# Nanobody design against a Weissella cupin

The target was the Cupin type-1 domain-containing protein from Weissella.

Target sequence: MEEKEVATQYGVKTNFRLMPNGEARLGLVATDGSSYTRTVNQTGAWQNSHYHEKYQEVYIVQTGKVVLATYEANDELKLTVYQTGDYFVVPARQSHNIYQEAHAVTHNVKFGDSEPTDWHADEQLDRLIADVDVQTLV

Starting nanobody, numbered sequentially rather than by an antibody scheme: EVQLVESGGGLVQAGGSLRLSCAASGSISSILFMGWYRQAPGKQRVVVASILVNGNAHYSNSVKGRFTISRDNAKNTVYLQMNSLKPEDTAVYYCWLLPSPDYDYWGQGTQVTVSS

Here is the predicted structure of the unmutated complex.
Amino acid sequence: MEEKEVATQYGVKTNFRLMPNGEARLGLVATDGSSYTRTVNQTGAWQNSHYHEKYQEVYIVQTGKVVLATYEANDELKLTVYQTGDYFVVPARQSHNIYQEAHAVTHNVKFGDSEPTDWHADEQLDRLIADVDVQTLV
Amino acid sequence: EVQLVESGGGLVQAGGSLRLSCAASGSISSILFMGWYRQAPGKQRVVVASILVNGNAHYSNSVKGRFTISRDNAKNTVYLQMNSLKPEDTAVYYCWLLPSPDYDYWGQGTQVTVSS
């Protein structure tokens, strides 16, 4: 179904996007700004580190493993592994990144009275992640 | 509310150069990707170049070595330097912003015409 057809029939904006990091994303954004994304990673990859000012997120791991990167209280890197059947919350203002192993499938819901431009890059977290041998975790 | 202002298009002879720019304003924080697509008459809109927030650039094969994309994050502005232009580059060029993976914005398009 084409994006235009979905928008006409259901009143939501959709996107079907292959990201440069290998993620295939099926996304829906509702008129109130809430969103849903299903992500399948073809190659295993990190995203780009960021936080949201207002959005909260729920991730659901349908298949495979993911690694959540966040800060410890002392600004050191914290890595948490989730797997099939797990879900977790990323609160507003928590910088994070996600590594999703090849062929893993996740679902993500964003909510909290915000808009898609609520995305704030965190280059420091990206630098910390660059040294991680993520294959030892998945 | 996000607004995109494109400039730099026009008519140029083959072998010439043009520089496109696109400035984003409104309720914007960081922008994950910025880029340019183009659409020739009767063709699908296709990617020309994109550039990640950290400066990493990606190009279609048809423009590699001739076009250079750059961005100024302080001004939320993306540029496309187009050198060695060919008649095949004739198209409407669209500014494209992806602030986050979930939602993109498009400019109104600017015509680039390359005469032989």

All structures and outcomes here were predicted by a model, not measured, and real binding may differ.

## CDR1, CDR2 and the target's M19–P20 patch

The first mutant carried L32E/F33Y/H58I, and its predicted affinity fell sharply. In CDR1, E32 and Y33 both gained hydrogen bonds to target N48, while I58 in CDR2 settled against target P20. However, binder S30 lost its backbone pairing with target W119, and the loop lost contact with target H120, which may have outweighed the gains.

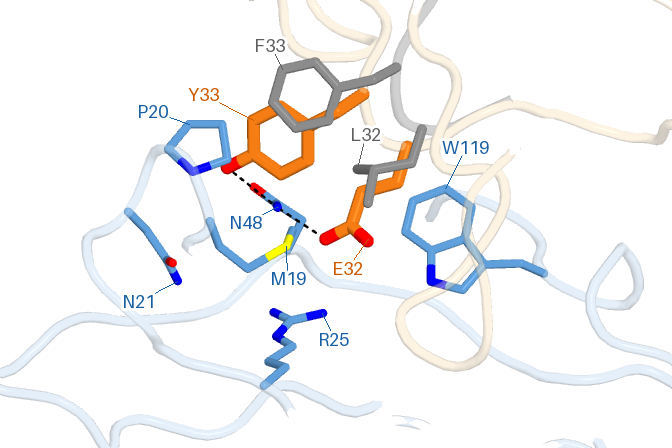
L32E and F33Y, with old side chains in gray, new ones in orange, and target residues including M19, P20, N48 and W119 in blue. In every panel, a dashed line is a polar contact in that particular model; only those that persist from model to model count as bonds in the text.

V53S/N56R: predicted binding deteriorated greatly against the working design, still the starting sequence. In CDR2, V53 had only grazed target A121 and E123, and N56 had no regular partner. The mutant could not be placed reliably, so contacts offered no explanation.

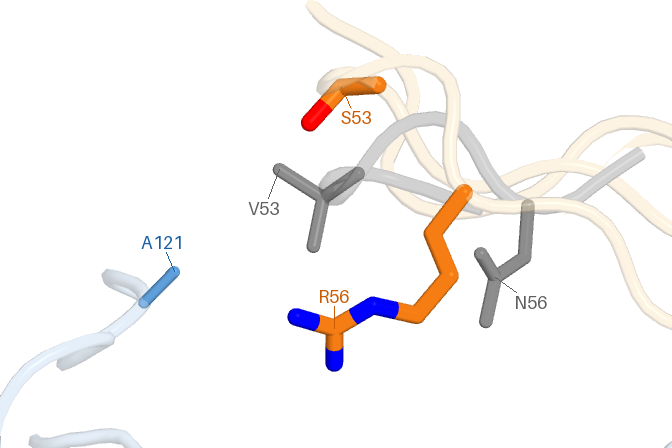
V53S and N56R, shown with target A121.

Per the model, N56R/L98M probably impaired recognition of the target. M98 in CDR3 lay against target R17 and M19 as the leucine had, and R56 found no lasting partner. The contacts did not account for the decline.

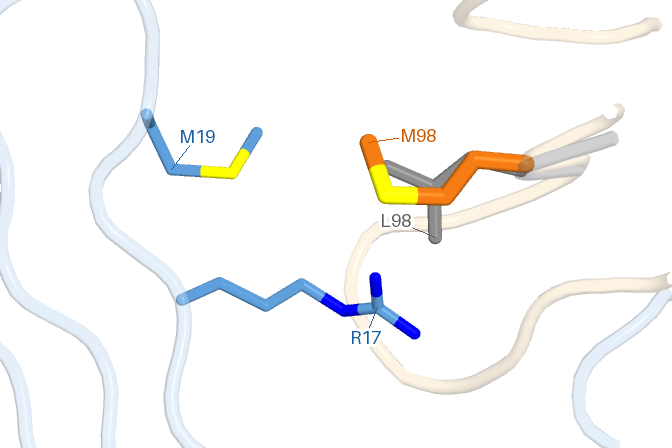
L98M beside target R17 and M19.

With F33Y/L52A/Y103F, the binder was expected to bind more readily, and this became the working design. Y33 extended the ring's coverage from target P20 to M19, while A52, like the leucine, only brushed target N48. Without its hydroxyl, residue 103 in CDR3 kept target P116 but traded K13 and V29 for T117. Binder N54 and H58 gained hydrogen bonds to target D126 and the P20 backbone, respectively. No edit could be credited alone.

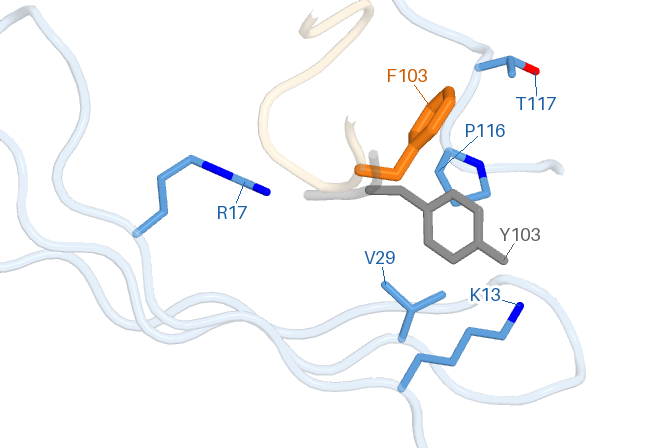
Y103F among target K13, V29, P116 and T117.

## The CDR3 acids and the CDR2 edge

The binder was next modified through L32A/D102T/F103R, and its computed affinity dropped steeply. Neutral T102 gave up the aspartate's salt bridge to target K110 and its close fit against V29 and P116. The shorter A32 no longer reached target N48, and R103 lost target T117. The missing charge pair was a plausible cause, though not an isolated one.

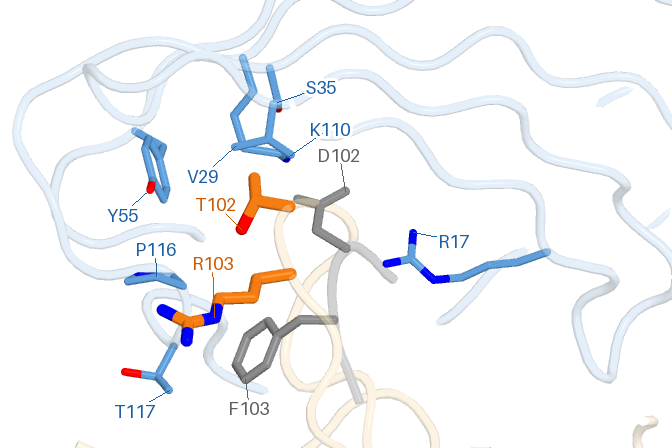
D102T and F103R near target V29, K110, P116 and T117.

Y33W/N54H/D104L: modelled binding was far poorer than in the working design. Previously, Y33 had covered target M19 and P20, N54 had hydrogen-bonded to target N48 and D126, and D104 had formed a salt bridge with target R17. Leucine could not supply that charge, but without a dependable pose the new contacts were unknown.

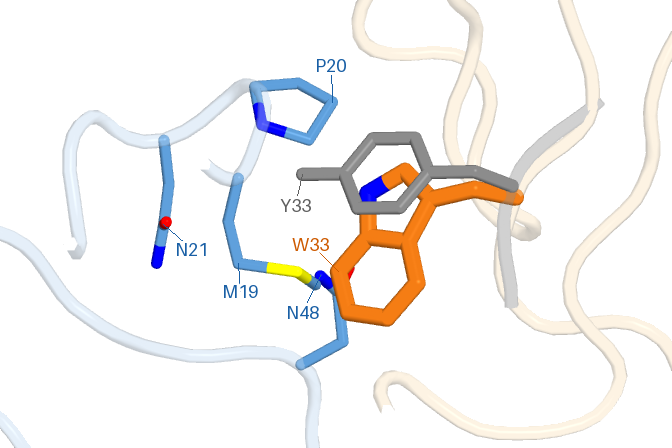
Y33W, laid onto the earlier design's pose, with target M19, P20, N21 and N48.

According to the model, V53Y/N54M probably left recognition intact. Y53 kept the valine's contact with target A121 and added a hydrogen bond to E123. M54 rested against target E123 and D126 but surrendered the asparagine's hydrogen bonds. Gains and losses may have cancelled, and the edits were not kept.

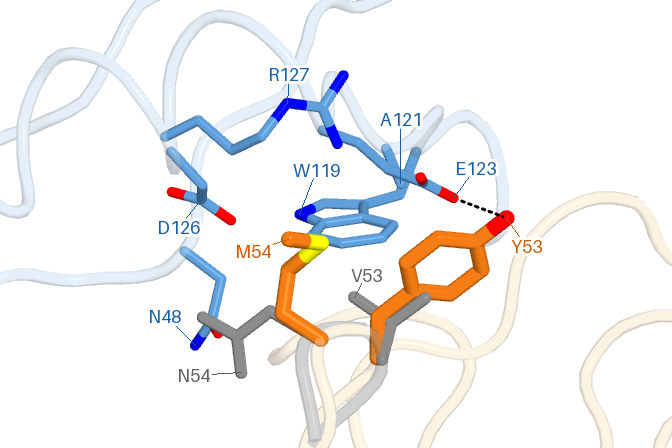
V53Y and N54M facing target N48, A121, E123 and D126.

## Around the target's N48 and W119

Given L32E/S50G/F103L, the binder was predicted to engage the target more readily, making this the new working design. E32 preserved the leucine's packing against target N48 and W119, and added a hydrogen bond to N48 and a salt bridge to R25. L103 retained only target P116. G50 in CDR2 eased off target P20, perhaps making room for the framework, where V47 now met P20 and Y37 hydrogen-bonded to the target's L18 backbone. With L32E and F33Y both accepted, H58I became the suspect in the first mutant, although the backgrounds differed.

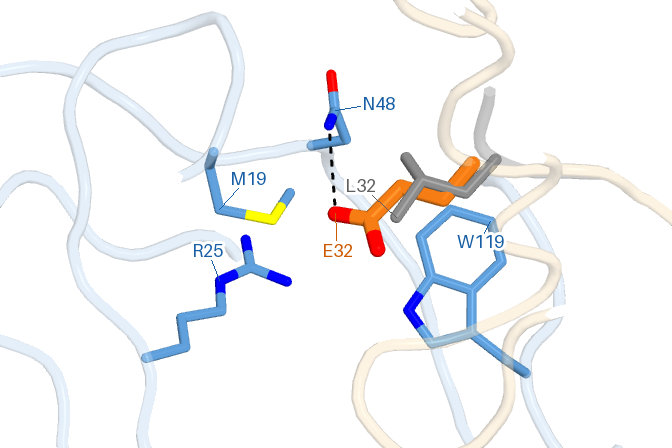
L32E with target M19, R25, N48 and W119.

The edits P99Y/S100Q altered CDR3, and predicted affinity fell. Y99 reached target P116, whereas the proline had only skimmed W119. Q100 stayed against target W119 but lost the serine's hydrogen bond to the P116 backbone. Binder D102 also lost its links to target S35 and K110, suggesting that the larger residues had shifted the loop.

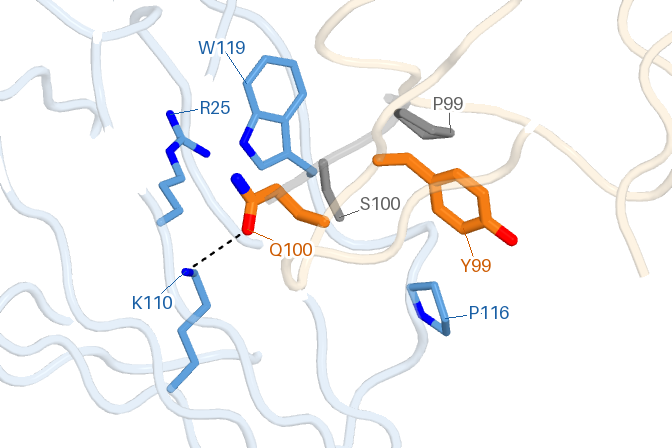
S100Q and P99Y near target R25, K110, P116 and W119.

N54F/S100A: computed binding weakened relative to the working design. N54 had by now been only loosely engaged, and F54 spread across target A121, D122, E123 and D126. A100 still touched target W119 but had no hydroxyl to offer the P116 backbone. Both replacements of S100 thus lost this bond, hinting that it mattered.

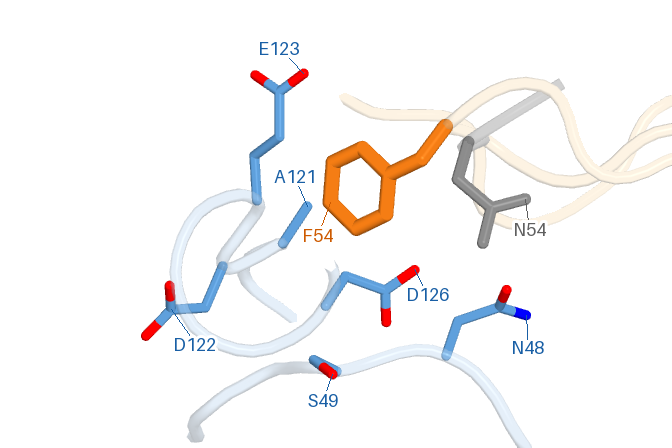
N54F alongside target A121, D122, E123 and D126.

The model indicated that N54D/H58M/P101L probably impaired recognition severely. D54 put a negative charge near target D126, a likely repulsion. L101 contacted target R25 in place of W119 and removed the proline's constraint on CDR3. M58 kept the histidine's contacts with target P20 and N21.

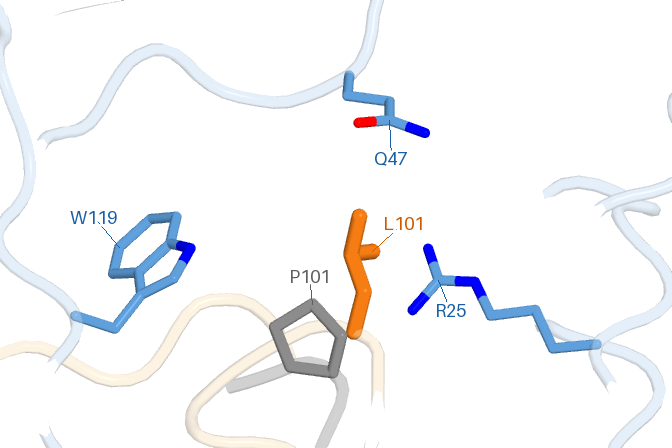
P101L with target R25, Q47 and W119.

## CDR3 along the target's strands, and the neighbouring loops

Carrying A57L/L98M, the binder was expected to bind more readily, and both edits entered the working design. Residue 57 in CDR2 had no stable target contact before or after, and M98 lay on target M19 as the leucine had. Binder Y33 regained target P20, but E32 lost its salt bridge, so the contacts did not clearly explain the gain. The result cast some suspicion on N56R in the earlier N56R/L98M mutant.

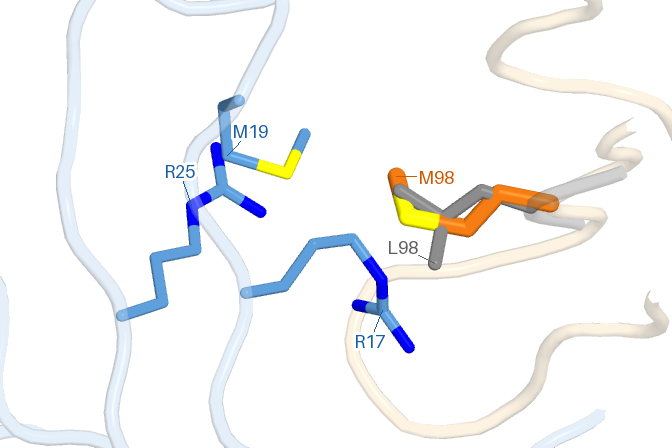
L98M next to target R17, M19 and R25.

When the binder was changed through W96Q/D102E, its modelled affinity declined. W96 in CDR3 had spanned target R17, M19 and P20, whereas glutamine scarcely reached R17. E102 kept the aspartate's bonds to target S35 and K110, so the lost aromatic surface was the more visible explanation.

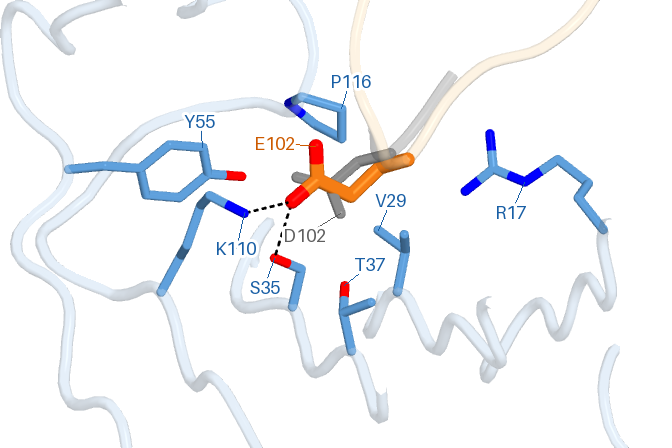
D102E among target R17, V29, S35, K110 and P116.

E32S/G50S/D102E: predicted binding deteriorated against the working design. S32 hydrogen-bonded to target N48 through its backbone but no longer packed against it, and S50 restored contact with target P20. E102 again held its polar partners. Its presence in both weaker mutants suggested a cost to the longer acid, though it was never tested alone.

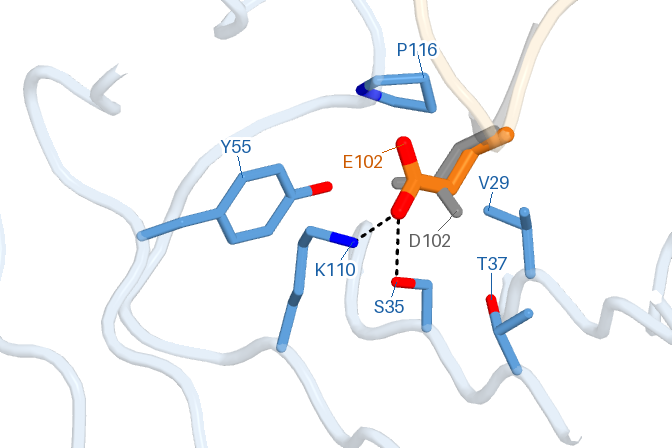
D102E with target S35, T37, Y55 and K110.

Per the model, E32L/G50I/A52L probably harmed recognition greatly. L32 kept its packing but lost the hydrogen bond to target N48, and L52 lost the alanine's faint contact there. I50 pressed on target P20, while framework Y37 and V47 lost their holds on target L18 and P20. This fitted the idea that a side chain at binder position 50 kept the framework away.

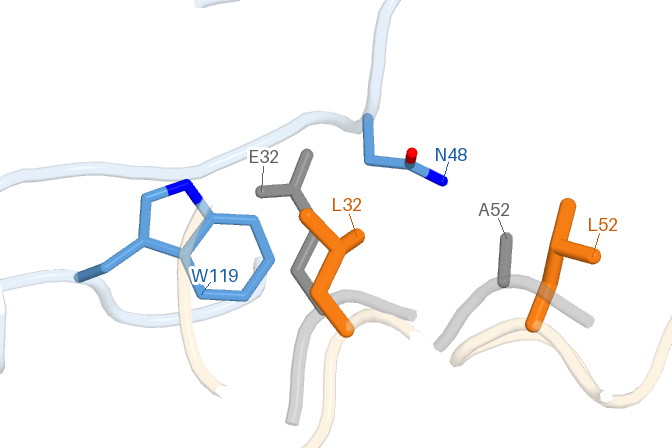
E32L and A52L near target N48 and W119.

With S30R/P101S/D104Y, the binder was predicted to bind less readily. R30 lost the serine's hydrogen bond to the target's W119 backbone, and S101 exchanged packing on W119 for hydrogen bonds to target R17 and K110. Y104 merely leaned on target N15, giving up a hydrogen bond there and the salt bridge to R17. The new bonds apparently did not compensate.

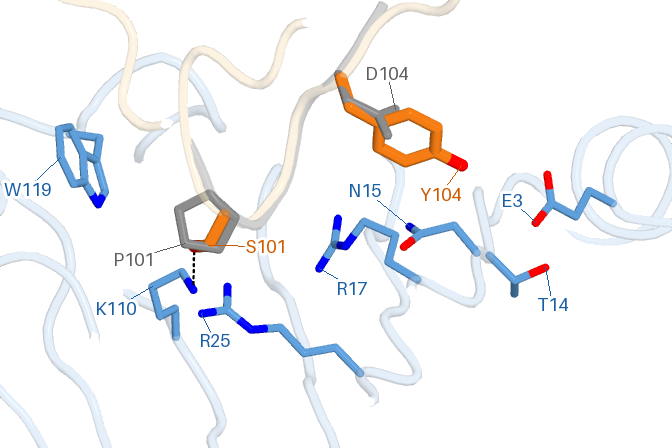
P101S and D104Y with target N15, R17, K110 and W119.

## The interface as a whole

The best design overall was the working design reached with A57L/L98M. It differed from the start by L32E/F33Y/S50G/L52A/A57L/L98M/Y103L and was predicted to bind far better, with a confidently modelled interface.

Final sequence: EVQLVESGGGLVQAGGSLRLSCAASGSISSIEYMGWYRQAPGKQRVVVAGIAVNGNLHYSNSVKGRFTISRDNAKNTVYLQMNSLKPEDTAVYYCWLMPSPDLDYWGQGTQVTVSS

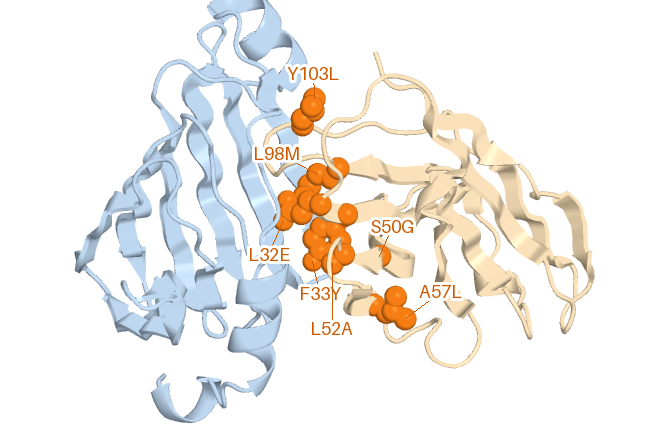
The final complex, with the target pale blue, the binder pale orange and side chains that differ from the start as orange spheres.

Because edits came in groups, preferences at single positions remained inferences. In CDR3, the predictions favored aspartates at 102, facing target K110 and S35, and at 104, facing target R17 and N15. They also favored a small hydroxyl at S100 for the target's P116 backbone, and P101 against target W119. The target's M19–P20 patch suited aromatic and nonpolar cover from binder Y33, W96 and M98, with H58 alongside and glycine at 50 apparently admitting the framework. Polar binder residues S30, E32 and N54 supplied hydrogen bonds to the target's W119 backbone, N48 and D126, respectively.

The predictions argued against mutants that removed either CDR3 acid, lengthened D102, replaced W96, S100 or P101, added bulk at 50, put arginine at 56, or set a negative charge at 54 beside target D126.